User: Which surface of this gammaproteobacterial DUF411 domain-containing protein does the antibody Fv cover?

Target: MVFWLASPEKEAIAAITVYKSPTCGCCKEWISHLERHDFAVSVVNRNDVLPKKRELGVPTRLYSCHTARVAGYVVEGHVPAEDIMRLLERKPNIRGIGVAGMPIGSPGMEQGSRKDPYTVFAFDKSHNTSVFSRH

Starting Fv: VH: QVQLLQGGAGLLKPSETLSLTCAVYGGSVFNYLWSWIRQPPGKGLEWIGEILIFVGTNYNPSLESRISISVDTSKNQVFLRVRFVTAADTAVYFCSGLPLNTAEGELEVIWGQGTMVTVSS VL: DIVMTQSPLSLPVTPGEPASISCRSSQSVEDSFGVNELVWYLQKPGQAPHLLIYLASKRASGVPGRFSGSGSGTDFTLKISRVEVEDVGVYYCMQSDDYPYTFGQGTKLEIK

In silico complex, binder last:
């Protein structure tokens, strides 16, 4: 009889709540990306996500198809899981991070080998933005 | 450089449906928050509504029962429809776009050239 | 609806002089984070409006430094430190804090 010495971690890195339209396909693909990186994802479907974005303080020019919360931070749009992990490690004094729009090649927006450049921005409560990472 | 070119019928009879288009060149409809604004001749500006594709729409409550804003992704176009028009709907109609993928740097908002719509009596 | 009230409605100015336009809202346009959701537009004759100032005080892309915005809550001001002939047109404030978004009546700036 062979036992695994320790069941490795299937514990989630963090719990993430995602607000999205029920029919958003790229949102679903982004959620799959997070789950592959061991985040525990809860989904809240909304026919209109714009009120939630305003409630959570997302600057309008960073708006994307979905909005998420993790450990007191806001995550807007198709942010790579590795940047979310970096956010949670650094614990900066900001409101959140985001990728505006739906850039081709960002997580959940893959189209073959094409990858357009995109930037993950940090934002604070005053809607000031700065570069968090570049892709 | 992204440009908005407006089209649609400019002269209507009462009770008809106003249909306007906003064609997007040099950019993608996916990367903007789209708005419609109107201006009656000699008057100020009135916000009609907004759309962000896959996210939602918000309409001015004064018009909400009669309007729809939509996006046709295959044509890269934004649309406004206003049902049951009256003389009060006579105005220049503008589409505008708030770019989403330019959070580096200063904000820019793009505007169409405007479409004069006249509703006869 | 939040009512936006501008003054003056007509503003004749000599080139080179400063100008100041007031915008007051019927209720605070600060969002729940203290950010003033207040925008200034200029509509030059025969043109669509274009953005001058957003978030009450931030200058939009390509807007000359002679334009500045200030204020908070319910009272806002647009200043032009030295008016140029190209500044003629109608200036509008707009709030984007609560639906529906609403504009002031406009201030027509013209050369004396």
């Amino acid at each position: 009889m062979v036992f695994w010495l320790a069941s490795p971690e299937k514990e989630a890195i963090a719990a993430i709540t995602v607000y999205k339209s029920p029919t958003c396909g790229c949102c679903k693909e982004w959620i799959s990306h997070l789950e592959r990186h061991d985040f525990a994802v809860s989904v809240v479907n909304r026919n209109d996500v714009l009120p939630k974005k305003r409630e959570l303080g997302v600057p309008t020019r960073l708006y994307s198809c979905h909005t998420a919360r993790v450990a007191g931070y806001v995550v807007e749009g198709h942010v790579p899981a590795e940047d979310i992990m970096r956010l949670l490690e650094r614990k900066p004094n900001i409101r959140g991070i985001g990728v505006a729009g739906m850039p081709i090649g960002s997580p959940g927006m893959e189209q073959g080998s094409r990858k357009d450049p995109y930037t993950v921005f940090a934002f604070d409560k005053s809607h000031n933005t700065s570069v968090f990472s570049r892709h | 450089q992204v440009q908005l070119l407006q089209g649609g019928a400019g002269l209507l009879k009462p009770s008809e449906t106003l249909s306007l288009t906003c064609a997007v060149y040099g950019g993608s409809v996916f990367n903007y928050l789209w708005s419609w604004i109107r201006q009656p001749p000699g008057k100020g500006l009135e916000w009609i509504g907004e759309i962000l594709i896959f996210v939602g729409t918000n309409y001015n409550p004064s018009l909400e029962s009669r309007i729809s804003i939509s996006v046709d992704t295959s044509k890269n176009q934004v649309f406004l429809r206003v049902r049951f028009v009256t003389a009060a709907d006579t105005a220049v109609y503008f589409c505008s776009g708030l770019p989403l993928n330019t959070a580096e740097g200063e904000l820019e908002v793009i505007w169409g050239q405007g479409t004069m719509v006249t509703v006869s009596s | 609806d939040i009512v936006m009230t501008q003054s003056p409605l007509s503003l004749p100015v000599t080139p080179g002089e400063p100008a100041s336009i007031s915008c007051r809202s019927s209720q605070s346009v600060e969002d729940s984070f203290g950010v003033n959701e207040l925008v200034w537009y200029l509509q030059k004759p025969g043109q669509a409006p274009h953005l001058l100032i957003y978030l009450a005080s931030k200058r939009a892309s390509g807007v000359p430094g002679r334009f500045s915005g200030s204020g908070s809550g319910t009272d806002f001001t647009l200043k032009i430190s030295r008016v140029e002939v190209e500044d003629v047109g109608v200036y509008y404030c707009m709030q984007s804090d609560d639906y529906p978004y609403t504009f002031g009546q406009g201030t027509k700036l013209e050369i004396k």

Reply: The heavy chain covers a largely hydrophobic patch around Val49, Leu50, Tyr63 and Met102, extending to Arg61 and Phe121. The light chain lies over Arg54 to Gly57 and Lys125 to Asn128. Antibody residues carry H: or L: and are numbered sequentially along each chain; target residues have no prefix. Every structure and binding verdict here comes from computation, not experiment.

User: What happens with H:p.Phe30Gly, H:p.Asn58Arg, H:p.Ala103Pro and H:p.Glu104Arg together?

Reply: Initially H:Phe30 rests on Met102, and H:Asn58 grazes Asp48 and Leu50. H:Ala103 contacts Leu62 and Phe121, with a backbone hydrogen bond to Thr129. H:Glu104 meets Phe121 and Val131 and forms a salt bridge with Arg134.

Computed binding goes up, making this the best design so far. H:Arg58 pairs with Asp48, H:Asn31 bonds to the Met102 backbone, H:Leu98 reaches Arg61 and H:Leu100 reaches Ala100. These gains may outweigh the faint contacts left at the other three changed positions, but no single change can take credit.

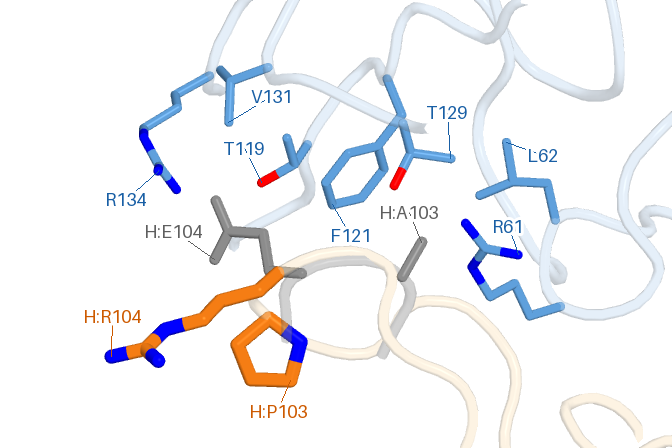
H:p.Glu104Arg and H:p.Ala103Pro near Phe121, Thr129 and Arg134, with old side chains gray, new ones orange and target residues blue. Each close-up shows one of several predicted models, with close polar atoms joined by dashes; only those that persist from model to model count as bonds in the text.

User: And H:p.Pro103Leu on that background?

Reply: The CDR-H3 proline only skims Thr119, Phe121 and Arg134. This mutant is predicted to bind more tightly and becomes the best design so far. Leucine settles against Tyr118, probably because its longer hydrophobic side chain reaches surface that proline cannot.

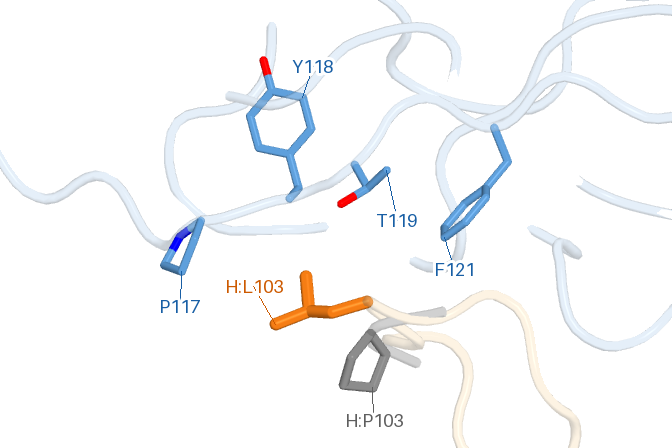
H:p.Pro103Leu beside Pro117, Tyr118, Thr119 and Phe121.

User: What about H:p.Leu107Pro?

Reply: H:Leu107, also in CDR-H3, leans on Arg61. The change is predicted to destabilize the complex greatly and is dropped. Proline hardly reaches Arg61, and H:Leu98 loses it too. The leucines likely cradle the arginine's aliphatic stem, an arrangement that proline's constrained backbone may distort.

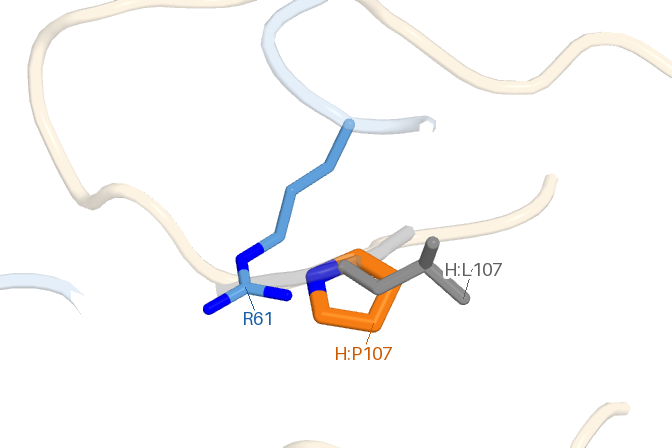
H:p.Leu107Pro next to Arg61.

User: How does L:p.Asp97Glu fare?

Reply: L:Asp97 in CDR-L3 hydrogen-bonds to Arg54 through its backbone. The change is predicted to be tolerated, with essentially no difference, so aspartate stays. Glutamate makes the same bond, which presumably depends little on side-chain length.

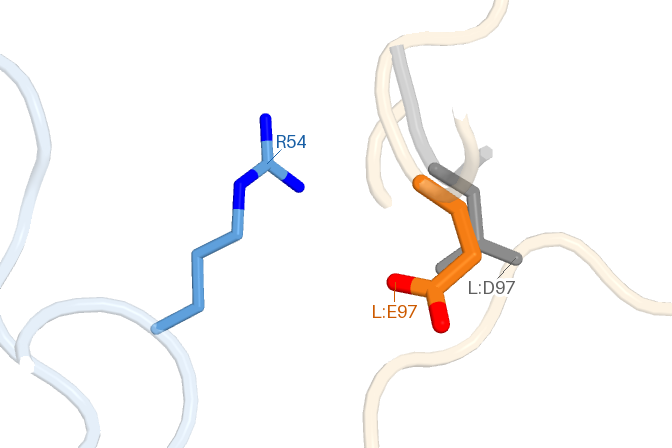
L:p.Asp97Glu next to Arg54.

User: Suppose we combine H:p.Phe54Pro, H:p.Val55Gln, H:p.Leu98Phe and H:p.Leu100Val?

Reply: In CDR-H2, H:Phe54 covers Cys24 and Met102, while H:Val55 nestles among Val49, Leu50, Lys53 and Cys65, bonding backbone to backbone with Val49. H:Leu98 touches Thr60 and Arg61. H:Leu100 spans Arg61, Tyr63 and Ala100, with a backbone bond to Gly101.

This is a far poorer predicted binder and is discarded. The antibody shifts: proline has no stable contact, glutamine just brushes Val49, and valine keeps only Tyr63, although H:Phe98 still meets Thr60 and Arg61. Lost hydrophobic packing is a plausible cause, but the changes cannot be separated.

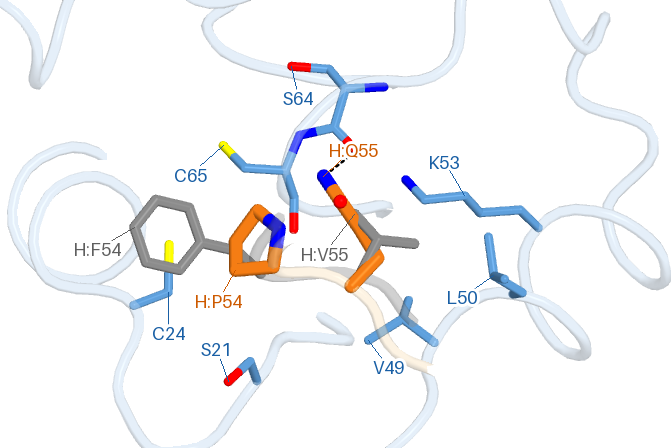
H:p.Val55Gln and H:p.Phe54Pro near Cys24, Val49, Leu50 and Cys65.

User: What do H:p.Val55Ile and H:p.Gly105Trp do?

Reply: H:Val55 occupies its niche by Val49, and the H:Gly105 backbone bonds to Arg61 and Thr129. Computed binding goes down sharply, so neither is kept. Tryptophan lies against Phe121 and Thr129 without those bonds. Isoleucine retains Val49 and Lys53 but loses the backbone pairing, and H:Phe54 gains Tyr63, Ser64 and Gly101. Added bulk at either site may displace the loop backbone.

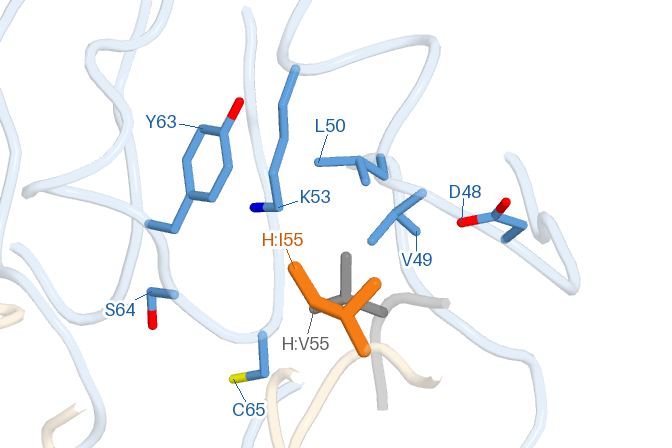
H:p.Val55Ile among Val49, Leu50, Lys53 and Cys65.

User: And L:p.Asp31His with L:p.Tyr54Lys?

Reply: L:Asp31 in CDR-L1 lightly contacts His127, and the framework residue L:Tyr54 grazes Arg61. The pair is predicted to be highly damaging and is set aside. Histidine skims Arg54 and Gly57, lysine finds no lasting partner, and contacts from L:Phe33 to Glu55 and L:Leu55 to His127 disappear. Making the binder more positive near the target's arginines may be unfavorable.

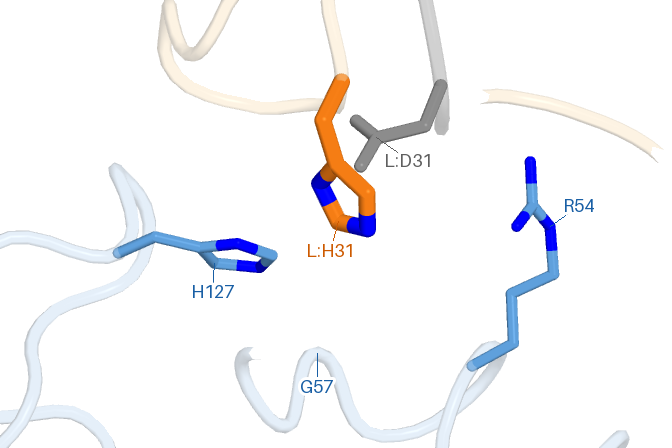
L:p.Asp31His near Arg54, Gly57 and His127.

User: What follows from H:p.Asn101Pro?

Reply: This CDR-H3 asparagine only brushes Ala100. The mutant is predicted to bind more weakly, so asparagine remains. Yet proline sits against Ala100, and the backbones of H:Thr102 and H:Leu103 gain bonds to Thr119. The contacts do not explain this result.

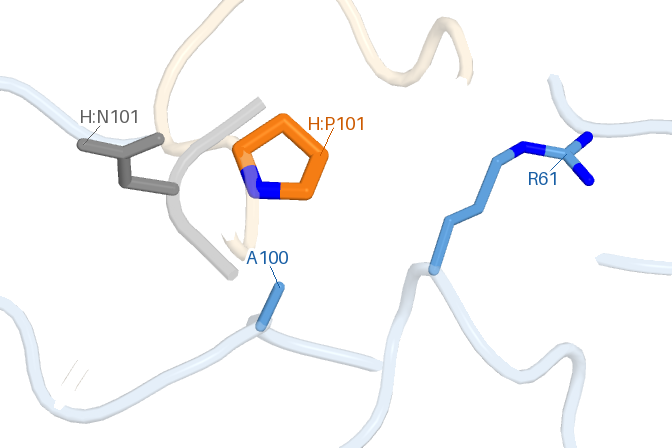
H:p.Asn101Pro beside Arg61 and Ala100.

User: How about H:p.Leu100Gly plus H:p.Arg104Tyr?

Reply: H:Leu100 lies across Arg61, Tyr63 and Ala100 and bonds to Gly101, whereas H:Arg104 scarcely meets Phe121. Computed binding goes down, and the pair is left behind. Tyrosine is just as peripheral, glycine makes only glancing contacts, and H:Leu98 loses Arg61. The missing leucine side chain seems the likelier cause, though it is not isolated.

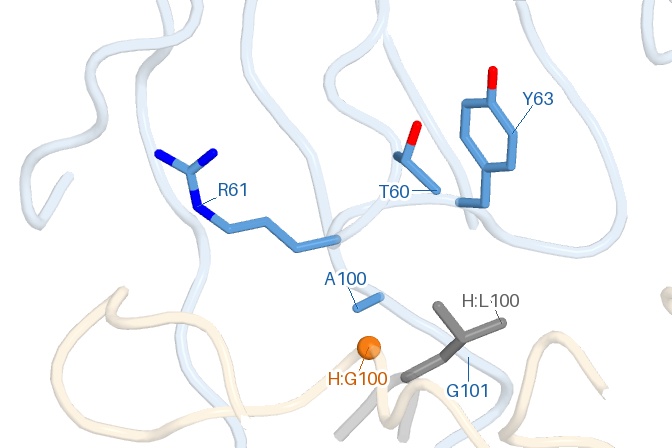
H:p.Leu100Gly near Arg61, Tyr63, Ala100 and Gly101.

User: What if H:p.Val55Ile comes with L:p.Tyr101Met?

Reply: H:Val55 pairs with the Val49 backbone, and L:Tyr101 in CDR-L3 hydrogen-bonds to Arg54. The result is a poorer predicted binder, which is not adopted. Methionine lacks that bond, and isoleucine holds only Lys53. As in the earlier isoleucine mutant, H:Asn31 loses Met102 and H:Leu100 loses Tyr63, suggesting that even an extra methyl group disturbs the surrounding fit.

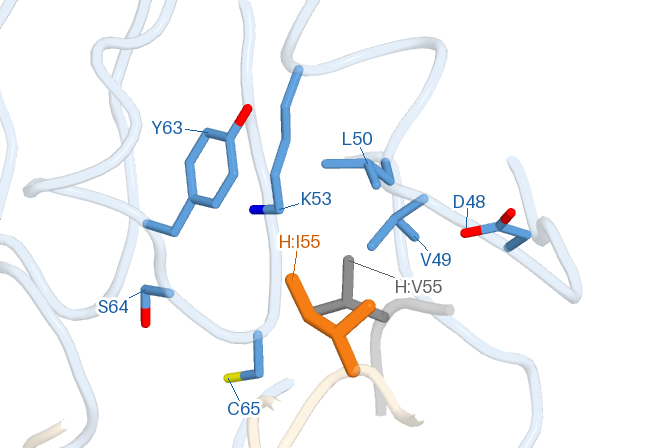
H:p.Val55Ile with Val49, Lys53, Tyr63 and Cys65.

User: What is the effect of H:p.Leu98Ser and L:p.Ser96Asp?

Reply: H:Leu98 rests against Thr60 and Arg61, while L:Ser96 just reaches Arg54. Together they are predicted to destabilize the complex severely, and both are dropped. L:Asp96 gains a backbone bond to Arg54, but H:Ser98 has no consistent contact. That bond probably cannot repay the lost packing, although the aspartate may carry its own cost.

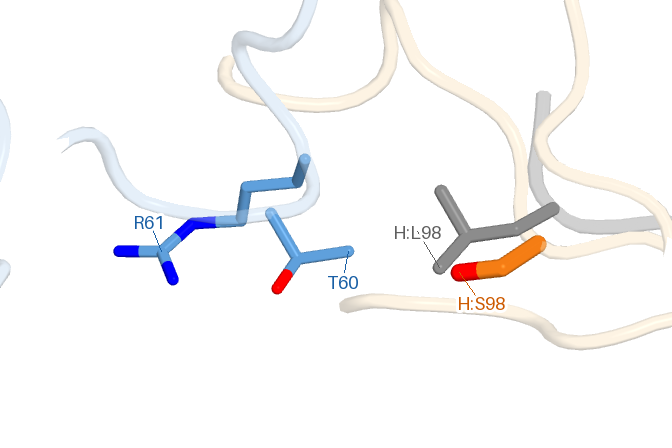
H:p.Leu98Ser beside Thr60 and Arg61.

User: And H:p.Phe54Asp, H:p.Thr102Ile, L:p.Glu37Arg and L:p.Leu55Phe together?

Reply: H:Phe54 covers Cys24 and Met102, and H:Thr102 skims Ala100 and Phe121. L:Leu55 lies against His127, which L:Glu37 grazes. Computed binding goes down steeply, and the mutant is discarded. No reliable bound arrangement emerges, so new contacts cannot be described. Placing a charge on the hydrophobic patch is one possible cause among several.

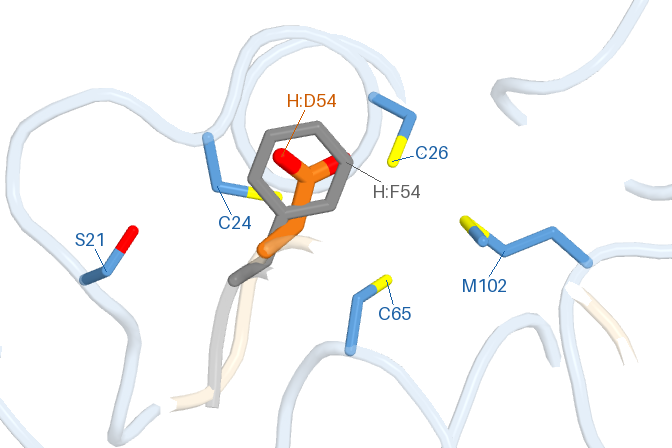
H:p.Phe54Asp near Cys24, Cys26, Cys65 and Met102.

User: How do H:p.Leu100Phe and L:p.Phe33Trp behave?

Reply: H:Leu100 has its contacts with Arg61, Tyr63, Ala100 and Gly101, and L:Phe33 in CDR-L1 covers Glu55, Leu56, Gly57 and Lys125. This mutant is predicted to bind much more weakly and is not kept. Tryptophan adds Arg95 and a bond to the Glu55 backbone. However, H:Phe100 loses Arg61 and the Gly101 bond, and H:Leu98 also leaves Arg61. The ring may fit poorly there, though tryptophan could contribute.

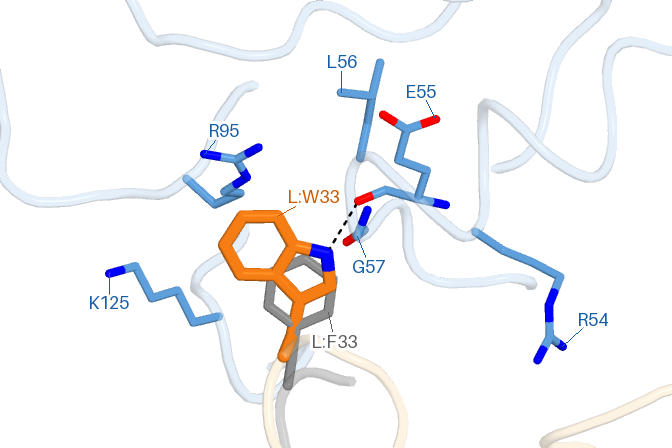
L:p.Phe33Trp with Glu55, Leu56, Gly57, Arg95 and Lys125.

User: What about H:p.Val55Phe with L:p.Tyr99Trp?

Reply: H:Val55 fits among Val49, Leu50, Lys53 and Cys65, and L:Tyr99 leans on Arg54. The combination is predicted to be very damaging, so the best design so far stands. Tryptophan adds Leu50 and Pro51. Phenylalanine keeps the Val49 backbone bond but points toward Cys24 and Cys65, while H:Asn31 loses Met102. It may be too large for valine's niche, though neither change is isolated.

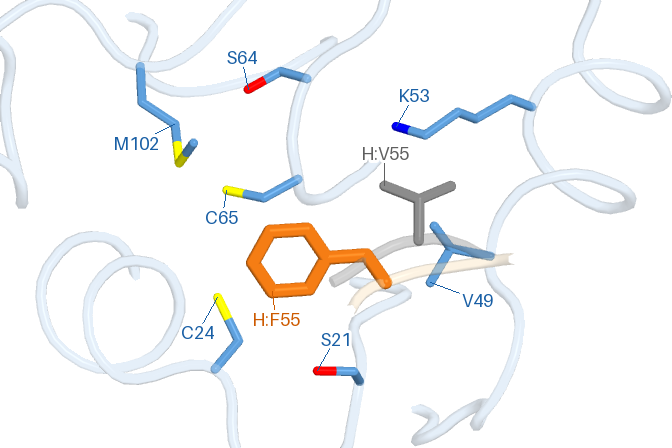
H:p.Val55Phe near Cys24, Val49, Lys53 and Cys65.

User: And L:p.Asp97Glu with L:p.Tyr101His?

Reply: Both original residues hydrogen-bond to Arg54, L:Asp97 through its backbone. The pair is predicted to be advantageous and is carried forward. Histidine makes no persistent contact, but glutamate keeps the backbone bond and adds a salt bridge to Arg54. L:Asp31 now bonds to His127, and H:Arg58 and L:Tyr99 reach Leu50. Since glutamate alone makes no difference, the smaller histidine may give it room to pair with Arg54.

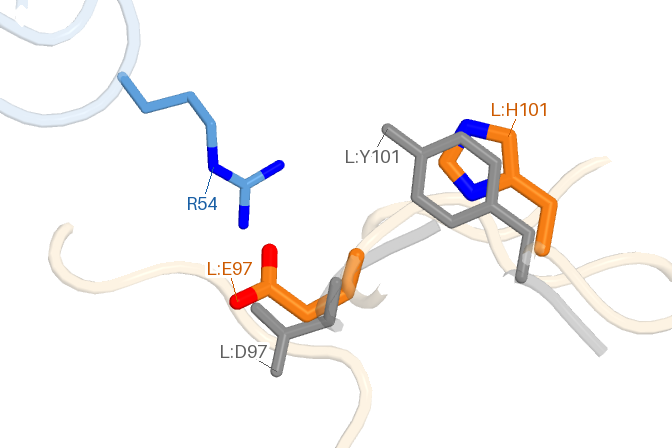
L:p.Asp97Glu and L:p.Tyr101His around Arg54.

User: Which design is best overall, and what does this target want?

Reply: That last mutant is best. It carries H:p.Phe30Gly, H:p.Asn58Arg, H:p.Ala103Leu, H:p.Glu104Arg, L:p.Asp97Glu and L:p.Tyr101His, and is a far better predicted binder than the start, with a confidently modelled interface.

Its sequence: VH: QVQLLQGGAGLLKPSETLSLTCAVYGGSVGNYLWSWIRQPPGKGLEWIGEILIFVGTRYNPSLESRISISVDTSKNQVFLRVRFVTAADTAVYFCSGLPLNTLRGELEVIWGQGTMVTVSS VL: DIVMTQSPLSLPVTPGEPASISCRSSQSVEDSFGVNELVWYLQKPGQAPHLLIYLASKRASGVPGRFSGSGSGTDFTLKISRVEVEDVGVYYCMQSEDYPHTFGQGTKLEIK

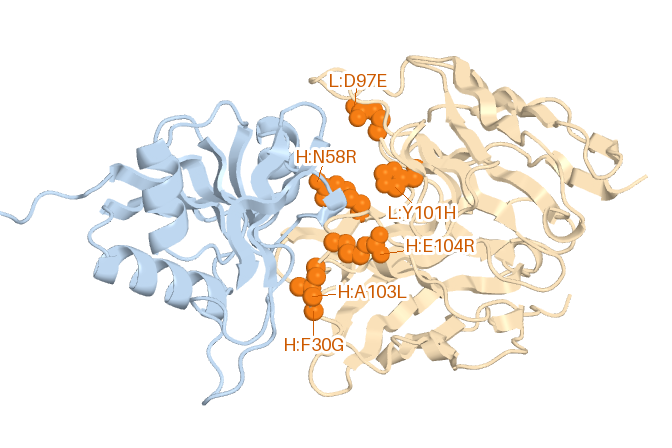
The whole final complex, with the target pale blue, the binder pale orange and side chains that differ from the start as orange spheres.

The predictions favor a closely fitted hydrophobic center: aromatic H:Phe54 over Cys24 and Met102, compact H:Val55 beside Val49, and leucines at H:98, H:100 and H:107 around Arg61. A leucine at H:103 extends that packing to Tyr118. Around the center, they favor H:Arg58 opposite Asp48, L:Glu97 opposite Arg54 when accompanied by L:His101, and retaining H:Gly105, L:Phe33 and L:Asp31.

They disfavor proline at H:101 or H:107, and mutants that enlarge H:Val55, replace H:Phe54 or loosen the hold on Arg61, although much of that evidence comes from combined changes. Extra contacts elsewhere do not rescue predicted binding in those combinations.